# Shaping a nanobody against methylated-DNA--[protein]-cysteine S-methyltransferase

The target is methylated-DNA--[protein]-cysteine S-methyltransferase: MKAQLLTMSTPDGPFTIIARDGVVLASGWTAVPGELTGQIHPGLLPGEYETVPRLGAVSEAVAEFYAGNPAPAMQVPVLQKSGPFRGHAWDMLRTVAPGHPVTYTEYAELSGNVKAVRAAASACAFNAAALFVPCHRVIRSDGSLGGFRWGLAIKESLLARERQQALLPSAPG

The starting nanobody, numbered sequentially rather than by an antibody scheme: QVQLVETGGGLVQPGGSLRLSCTASGFDFSDNSMTWYRQAPGKQRELVAVIAYNGKLKNYTDSVRGRFTISRDNTKNMVYLQMNSLKPEDTAVYYCNVGPSSSWGQGTQVTVSS

Computed backbone of the complex, before any changes:
Amino acid sequence: MKAQLLTMSTPDGPFTIIARDGVVLASGWTAVPGELTGQIHPGLLPGEYETVPRLGAVSEAVAEFYAGNPAPAMQVPVLQKSGPFRGHAWDMLRTVAPGHPVTYTEYAELSGNVKAVRAAASACAFNAAALFVPCHRVIRSDGSLGGFRWGLAIKESLLARERQQALLPSAPG
Amino acid sequence: QVQLVETGGGLVQPGGSLRLSCTASGFDFSDNSMTWYRQAPGKQRELVAVIAYNGKLKNYTDSVRGRFTISRDNTKNMVYLQMNSLKPEDTAVYYCNVGPSSSWGQGTQVTVSS
Repeated sequence: MKAQLLTMSTPDGPFTIIARDGVVLASGWTAVPGELTGQIHPGLLPGEYETVPRLGAVSEAVAEFYAGNPAPAMQVPVLQKSGPFRGHAWDMLRTVAPGHPVTYTEYAELSGNVKAVRAAASACAFNAAALFVPCHRVIRSDGSLGGFRWGLAIKESLLARERQQALLPSAPG
Repeated sequence: QVQLVETGGGLVQPGGSLRLSCTASGFDFSDNSMTWYRQAPGKQRELVAVIAYNGKLKNYTDSVRGRFTISRDNTKNMVYLQMNSLKPEDTAVYYCNVGPSSSWGQGTQVTVSS
């Protein structure tokens, strides 16, 4: 089955998505699909790609994020493959609210226990589905950014945007 | 070995409330995060809420934030999920779990019927 590939413009530069049947396999701030295919587990790697102008709800969720509505991105199905800890840690990332980042220690405690800090940091580093699995919401305890595959300028931009969104009154439930 | 027993599910009308309980044993409960997952028919199991070992950090999936509250009692080895303002979309079997454990209980059915 073919995967779909879309590169779209965002305020943070080009953003590319690889999806199959509406399920995100990889995404990131790059115009180079090869930087994403290398992140996909070999057992999930598509054999063929089709460049498309839209990805329905997936590309709409990215547009909504930049329009100030981050919630749809957390509704987009994602498929990543790794061991049970890393998969669990990725699931946990999707519970970290925009504007309320967690530290690497807090992320480890939520994902299992405080001893898991290196494994939790590794989950962030190996996340193939940037934005949809929001590893940018994990920061160092001193408030500094730590790492981000797509660059610290983009990580800072995402966090600042989410901080501004959190200052606005939230819609009821 | 890890044992997890979920209770408190049932049938409620939209807007209703339920409180789920989880009794846990076979591991050091006070050293581990605990989670609630749910699985609707034909869907993958999804993480709903998480609580850190000491109860001070909690996170929720967006669809339940503001409606559900996770809590724990380390003296009783219990985890709870208070579910308010229930919606038909919350219909699922609910499971508690310990971190990335592969051991699952039988779960407890929550049905929200209009």

Every structure and binding outcome here is computed, and none has been measured.

## CDR1 and CDR3

The first design swaps T35->S in CDR1 and G99->S in CDR3. The prediction is a probable gain in affinity. Binder G99 only grazes target H88 and S111, whereas serine rests against H88 and hydrogen-bonds to the S111 backbone. Binder position 35 stays marginal, so S99 is the likelier contributor, though neither swap is tried alone. Binder N32 also gains a hydrogen bond to target N113, and binder L47 a contact with target H88. This design becomes the template, the best so far, on which further swaps are made.

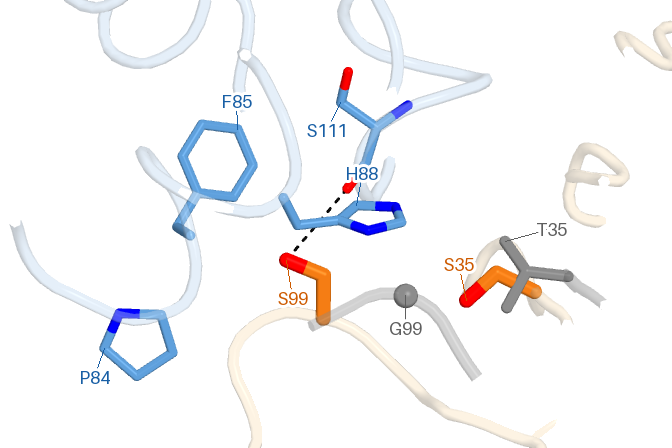
G99->S and T35->S near target H88 and S111, with old side chains gray, new ones orange and target residues blue. Dashes in these pictures mark polar contacts in a single prediction; the description keeps to bonds found in a majority of the models.

## Around target M92, L110 and G112

Were the template to take on N32->H and V50->Y, the predicted result would be a large loss of binding. The swaps replace the binder's hydrogen-bonding partner for target N113 and a compact valine lying against target M92 and L110. Tyrosine may crowd that hydrophobic patch, but no reliable pose emerges to confirm this.

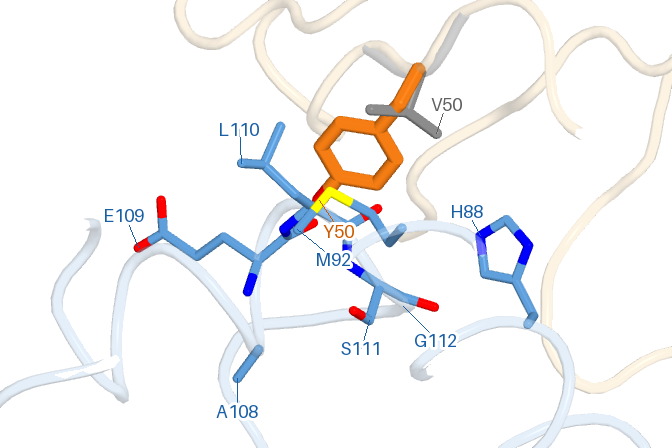
V50->Y laid onto the earlier design's pose, near target H88, M92 and L110.

A design with S33->F, V50->T and Y53->L is expected to come out far behind the template. Binder S33 hydrogen-bonds to the backbone of target L110 and G112, where a phenyl ring may not fit. Threonine brings polarity to a hydrophobic contact, and leucine replaces the ring lying against target E109. The variant cannot be placed with confidence, so these explanations are tentative.

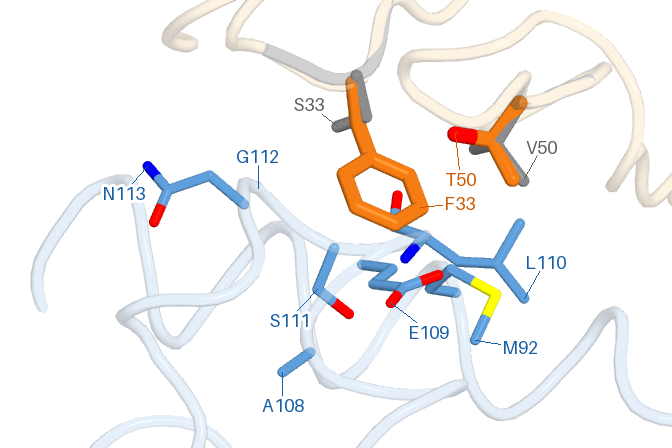
S33->F and V50->T laid onto the earlier design's pose, near target M92, L110 and G112.

The D31->K, N32->S, S33->P variant is modelled as a worse binder than the template. Neither K31 nor S32 of the binder holds a steady contact, and the hydrogen bond to target N113 disappears. Proline still meets target L110 and G112 but, lacking both a hydroxyl and a backbone NH, makes none of serine's hydrogen bonds. A new contact between binder P100 and target P84 evidently does not compensate.

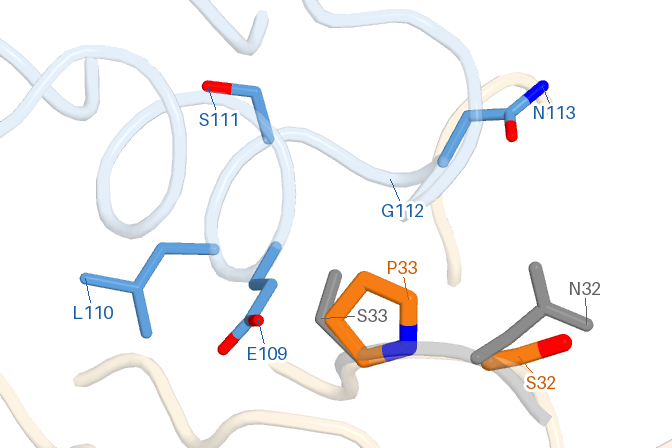
S33->P and N32->S beside target L110, G112 and N113.

Together, V50->I and S99->G may render the binder far less potent, by prediction. Isoleucine keeps target M92 and L110 and also reaches H88. Glycine, however, gives up the hydrogen bond to target S111 and the close contact with H88, which binder L47 also loses. These losses plausibly outweigh the added reach, although isoleucine may carry its own cost.

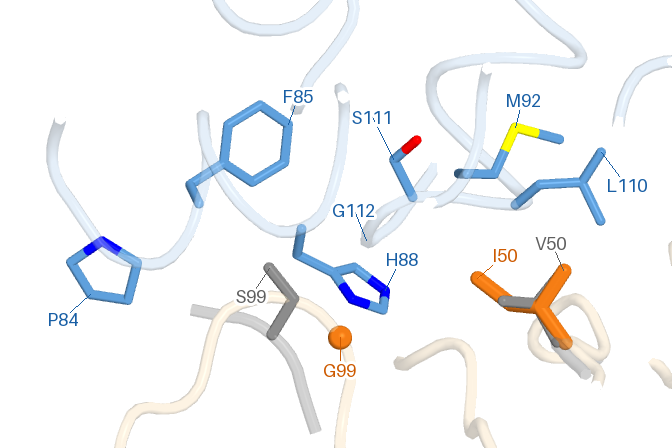
V50->I and S99->G with target H88, M92, L110 and S111.

For V50->P with Y53->L, the computed verdict is probably a large drop in affinity. Proline contacts target M92, T95 and L110, but leucine lets go of E109. The hydrogen bonds from binder N32 to target N113 and from binder N59 to target T95 also vanish, suggesting a shift in how the binder sits.

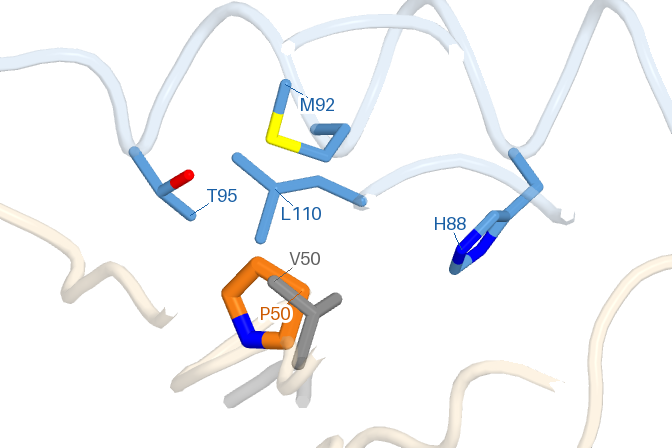
V50->P among target H88, M92, T95 and L110.

## The target helix bearing H88 and T95

With S35->K, N59->T and S99->W, the template would suffer a large predicted loss of binding. Locally the changes look productive: lysine hydrogen-bonds to target H88, threonine keeps the bond to T95, and tryptophan covers P84, F85 and H88. Yet the bonds to target S111 and N113 go, as does the backbone pairing of binder S33 with target G112. Bulk against the helix may lever the binder off this loop.

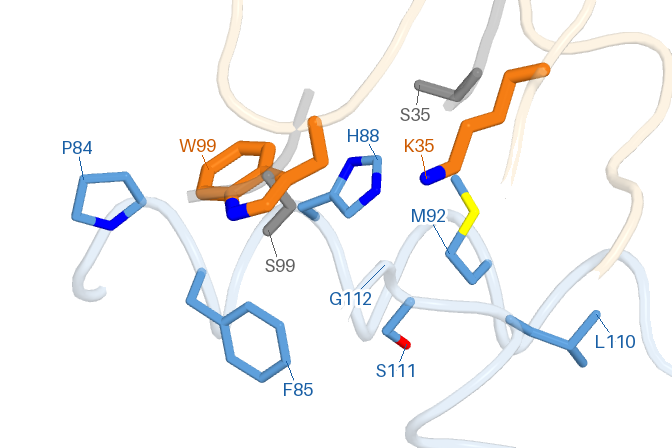
S99->W and S35->K near target P84, F85, H88 and M92.

If N59->V and S99->F are tested together, the prediction puts them far behind the template. Neither new side chain can form the hydrogen bonds that the old ones make to target T95 and S111. That may explain the result, but there is no dependable pose to inspect.

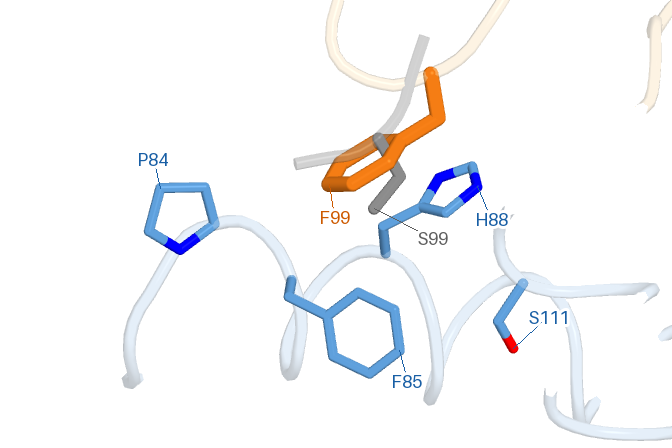
S99->F with target P84, F85, H88 and S111.

## The target stretch from E106 to G112

The design carrying S33->G and L57->R is predicted to bind much worse than the template. Glycine removes the hydroxyl facing the target backbone and may loosen CDR1. Arginine replaces a leucine nestled against target E106 and L110. A salt bridge to the glutamate is conceivable, but the pose is too uncertain to show one.

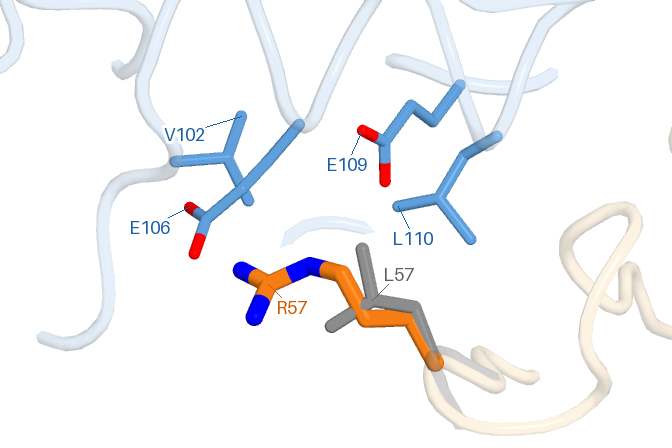
L57->R laid onto the earlier design's pose, near target E106, E109 and L110.

Combining S33->P with S99->G may leave the binder much less potent, according to the model. Proline again forfeits the hydrogen bonds to target L110 and G112, and glycine the one to S111. Binder N32 also releases target N113, and binder Y37 no longer lies against target H88. Both swaps repeat their earlier contact losses, which supports a role for hydrogen bonding along this stretch.

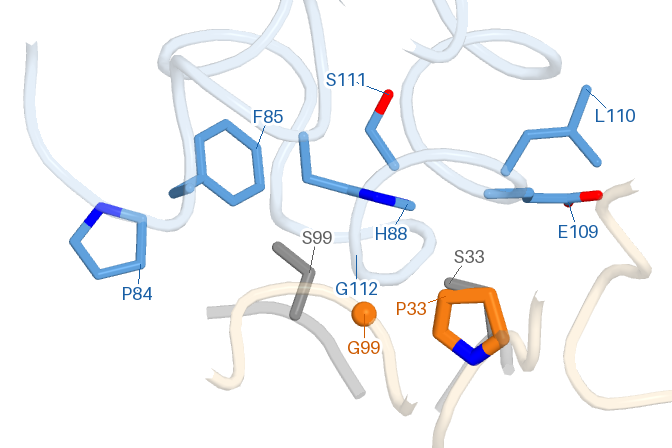
S33->P and S99->G near target H88, L110, S111 and G112.

The modelled reading of V50->F with K58->Y is a probable steep fall in affinity. Binder K58 only brushes target L110, while binder V50 sits against both M92 and L110 of the target. As in the design with tyrosine at position 50, no trustworthy pose results. An aromatic ring may be too large there, though both designs include a second swap.

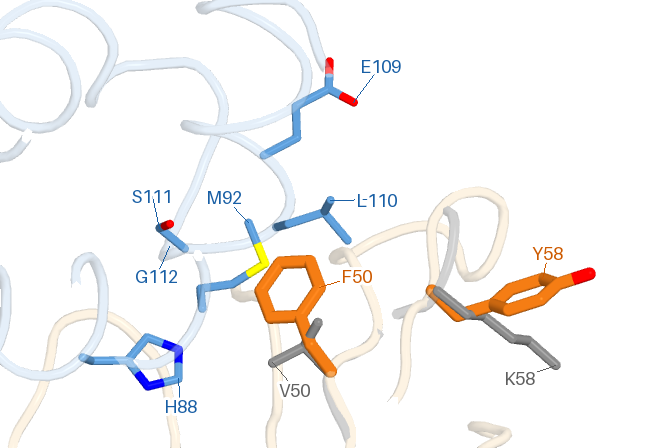
V50->F and K58->Y laid onto the earlier design's pose, near target M92 and L110.

## Target P84, E109 and their neighbours

Were the binder to adopt Y53->H and S102->I, predicted binding would improve. Histidine only skims target E109 and V114, a lighter contact than tyrosine makes. In CDR3, isoleucine settles against target P84, which serine scarcely reaches. That hydrophobic contact is the more plausible source of the gain, but it is not isolated. Both swaps enter the template.

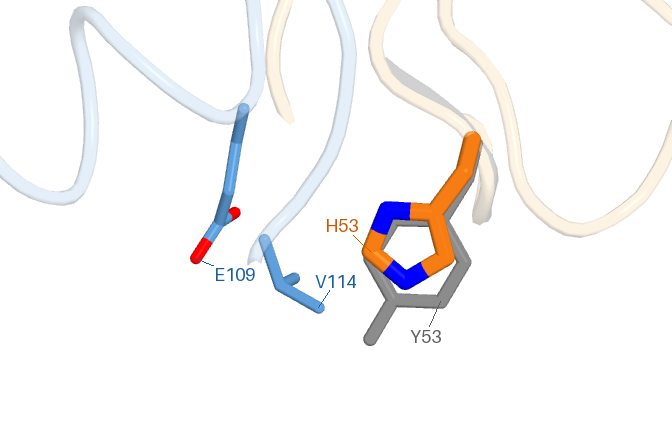
Y53->H beside target E109 and V114.

A design with S33->A, A52->N and S101->D is expected to finish ahead of this new template. Asparagine adds a hydrogen bond to target E109 and a contact with L110. Alanine loses serine's side-chain hydrogen bonds but keeps the backbone pairing with target G112, while aspartate makes no lasting contact. Binder P100 gains target G112 and N113, and binder I102 gains target F85, although binder L47 and S99 ease away from target H88. The credit cannot be divided, and all three swaps join the template.

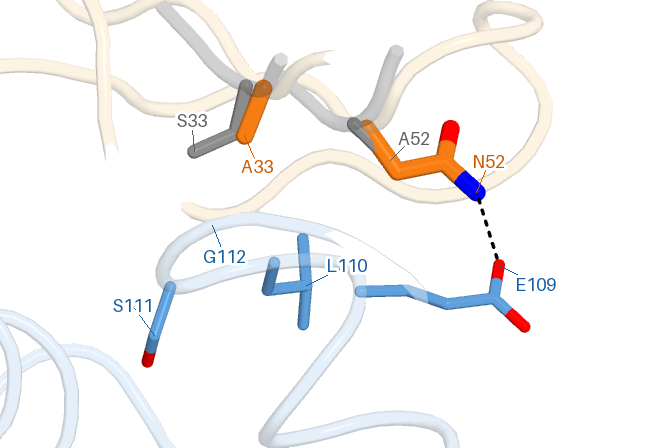
S33->A and A52->N with target E109, L110 and G112.

The pair L57->I and P100->A is predicted to make the binder far less potent than the template. Isoleucine retains target E106 and L110 but drops E109. Alanine holds none of proline's contacts with target F85, G112 and N113. Binder I102 also loses target F85 and H88, and binder N52 loses target L110. The rigid proline may both supply contacts and hold CDR3 in shape.

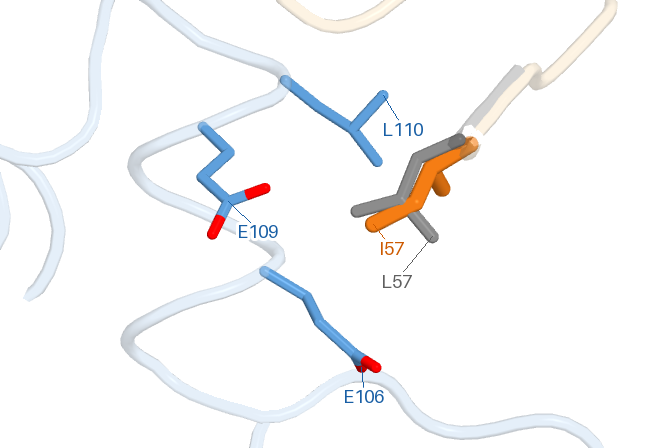
L57->I near target E106, E109 and L110.

For D31->T with A33->S, the prediction is probably no real difference. Binder position 31 remains peripheral. Serine restores a hydrogen bond to the target L110 backbone and keeps the G112 pairing, but binder N32 loses its bond to target N113, and binder N52 its contact with target L110. These effects may cancel, and the template stays.

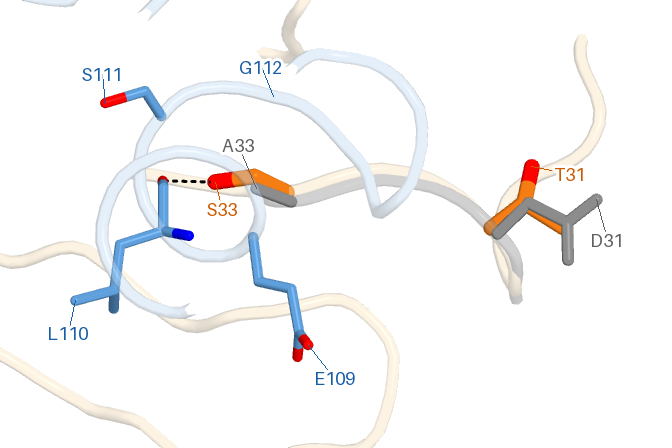
A33->S and D31->T near target L110, S111 and G112.

## The whole interface

The best design carries S33->A, T35->S, A52->N, Y53->H, G99->S, S101->D and S102->I, and is predicted to bind far better than the start.

Its sequence: QVQLVETGGGLVQPGGSLRLSCTASGFDFSDNAMSWYRQAPGKQRELVAVINHNGKLKNYTDSVRGRFTISRDNTKNMVYLQMNSLKPEDTAVYYCNVSPDISWGQGTQVTVSS

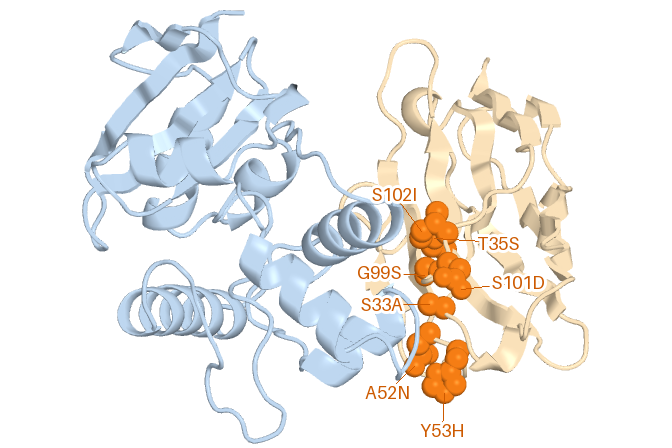
The final complex, with the target pale blue, the binder pale orange and side chains that differ from the start as orange spheres.

The predictions favor hydrogen bonds along target E109 to N113, made by binder N52, S99, N32 and the backbone of a small residue, alanine or serine, at position 33. They also favor moderately sized hydrophobic side chains: binder V50 and L57 around target L110, and binder P100 and I102 around target F85. On the target's H88 to T95 helix, binder L47 supplies packing, while binder Y37, N59 and R65 supply hydrogen bonds.

Because the swaps come in groups, the cautions are inferences. In the binder, the predictions argue against proline, glycine or phenylalanine at 33, glycine or aromatic rings at 99, and replacing V50, L57 or P100. They also discourage buying extra helix contact at the expense of hydrogen bonds to the target loop.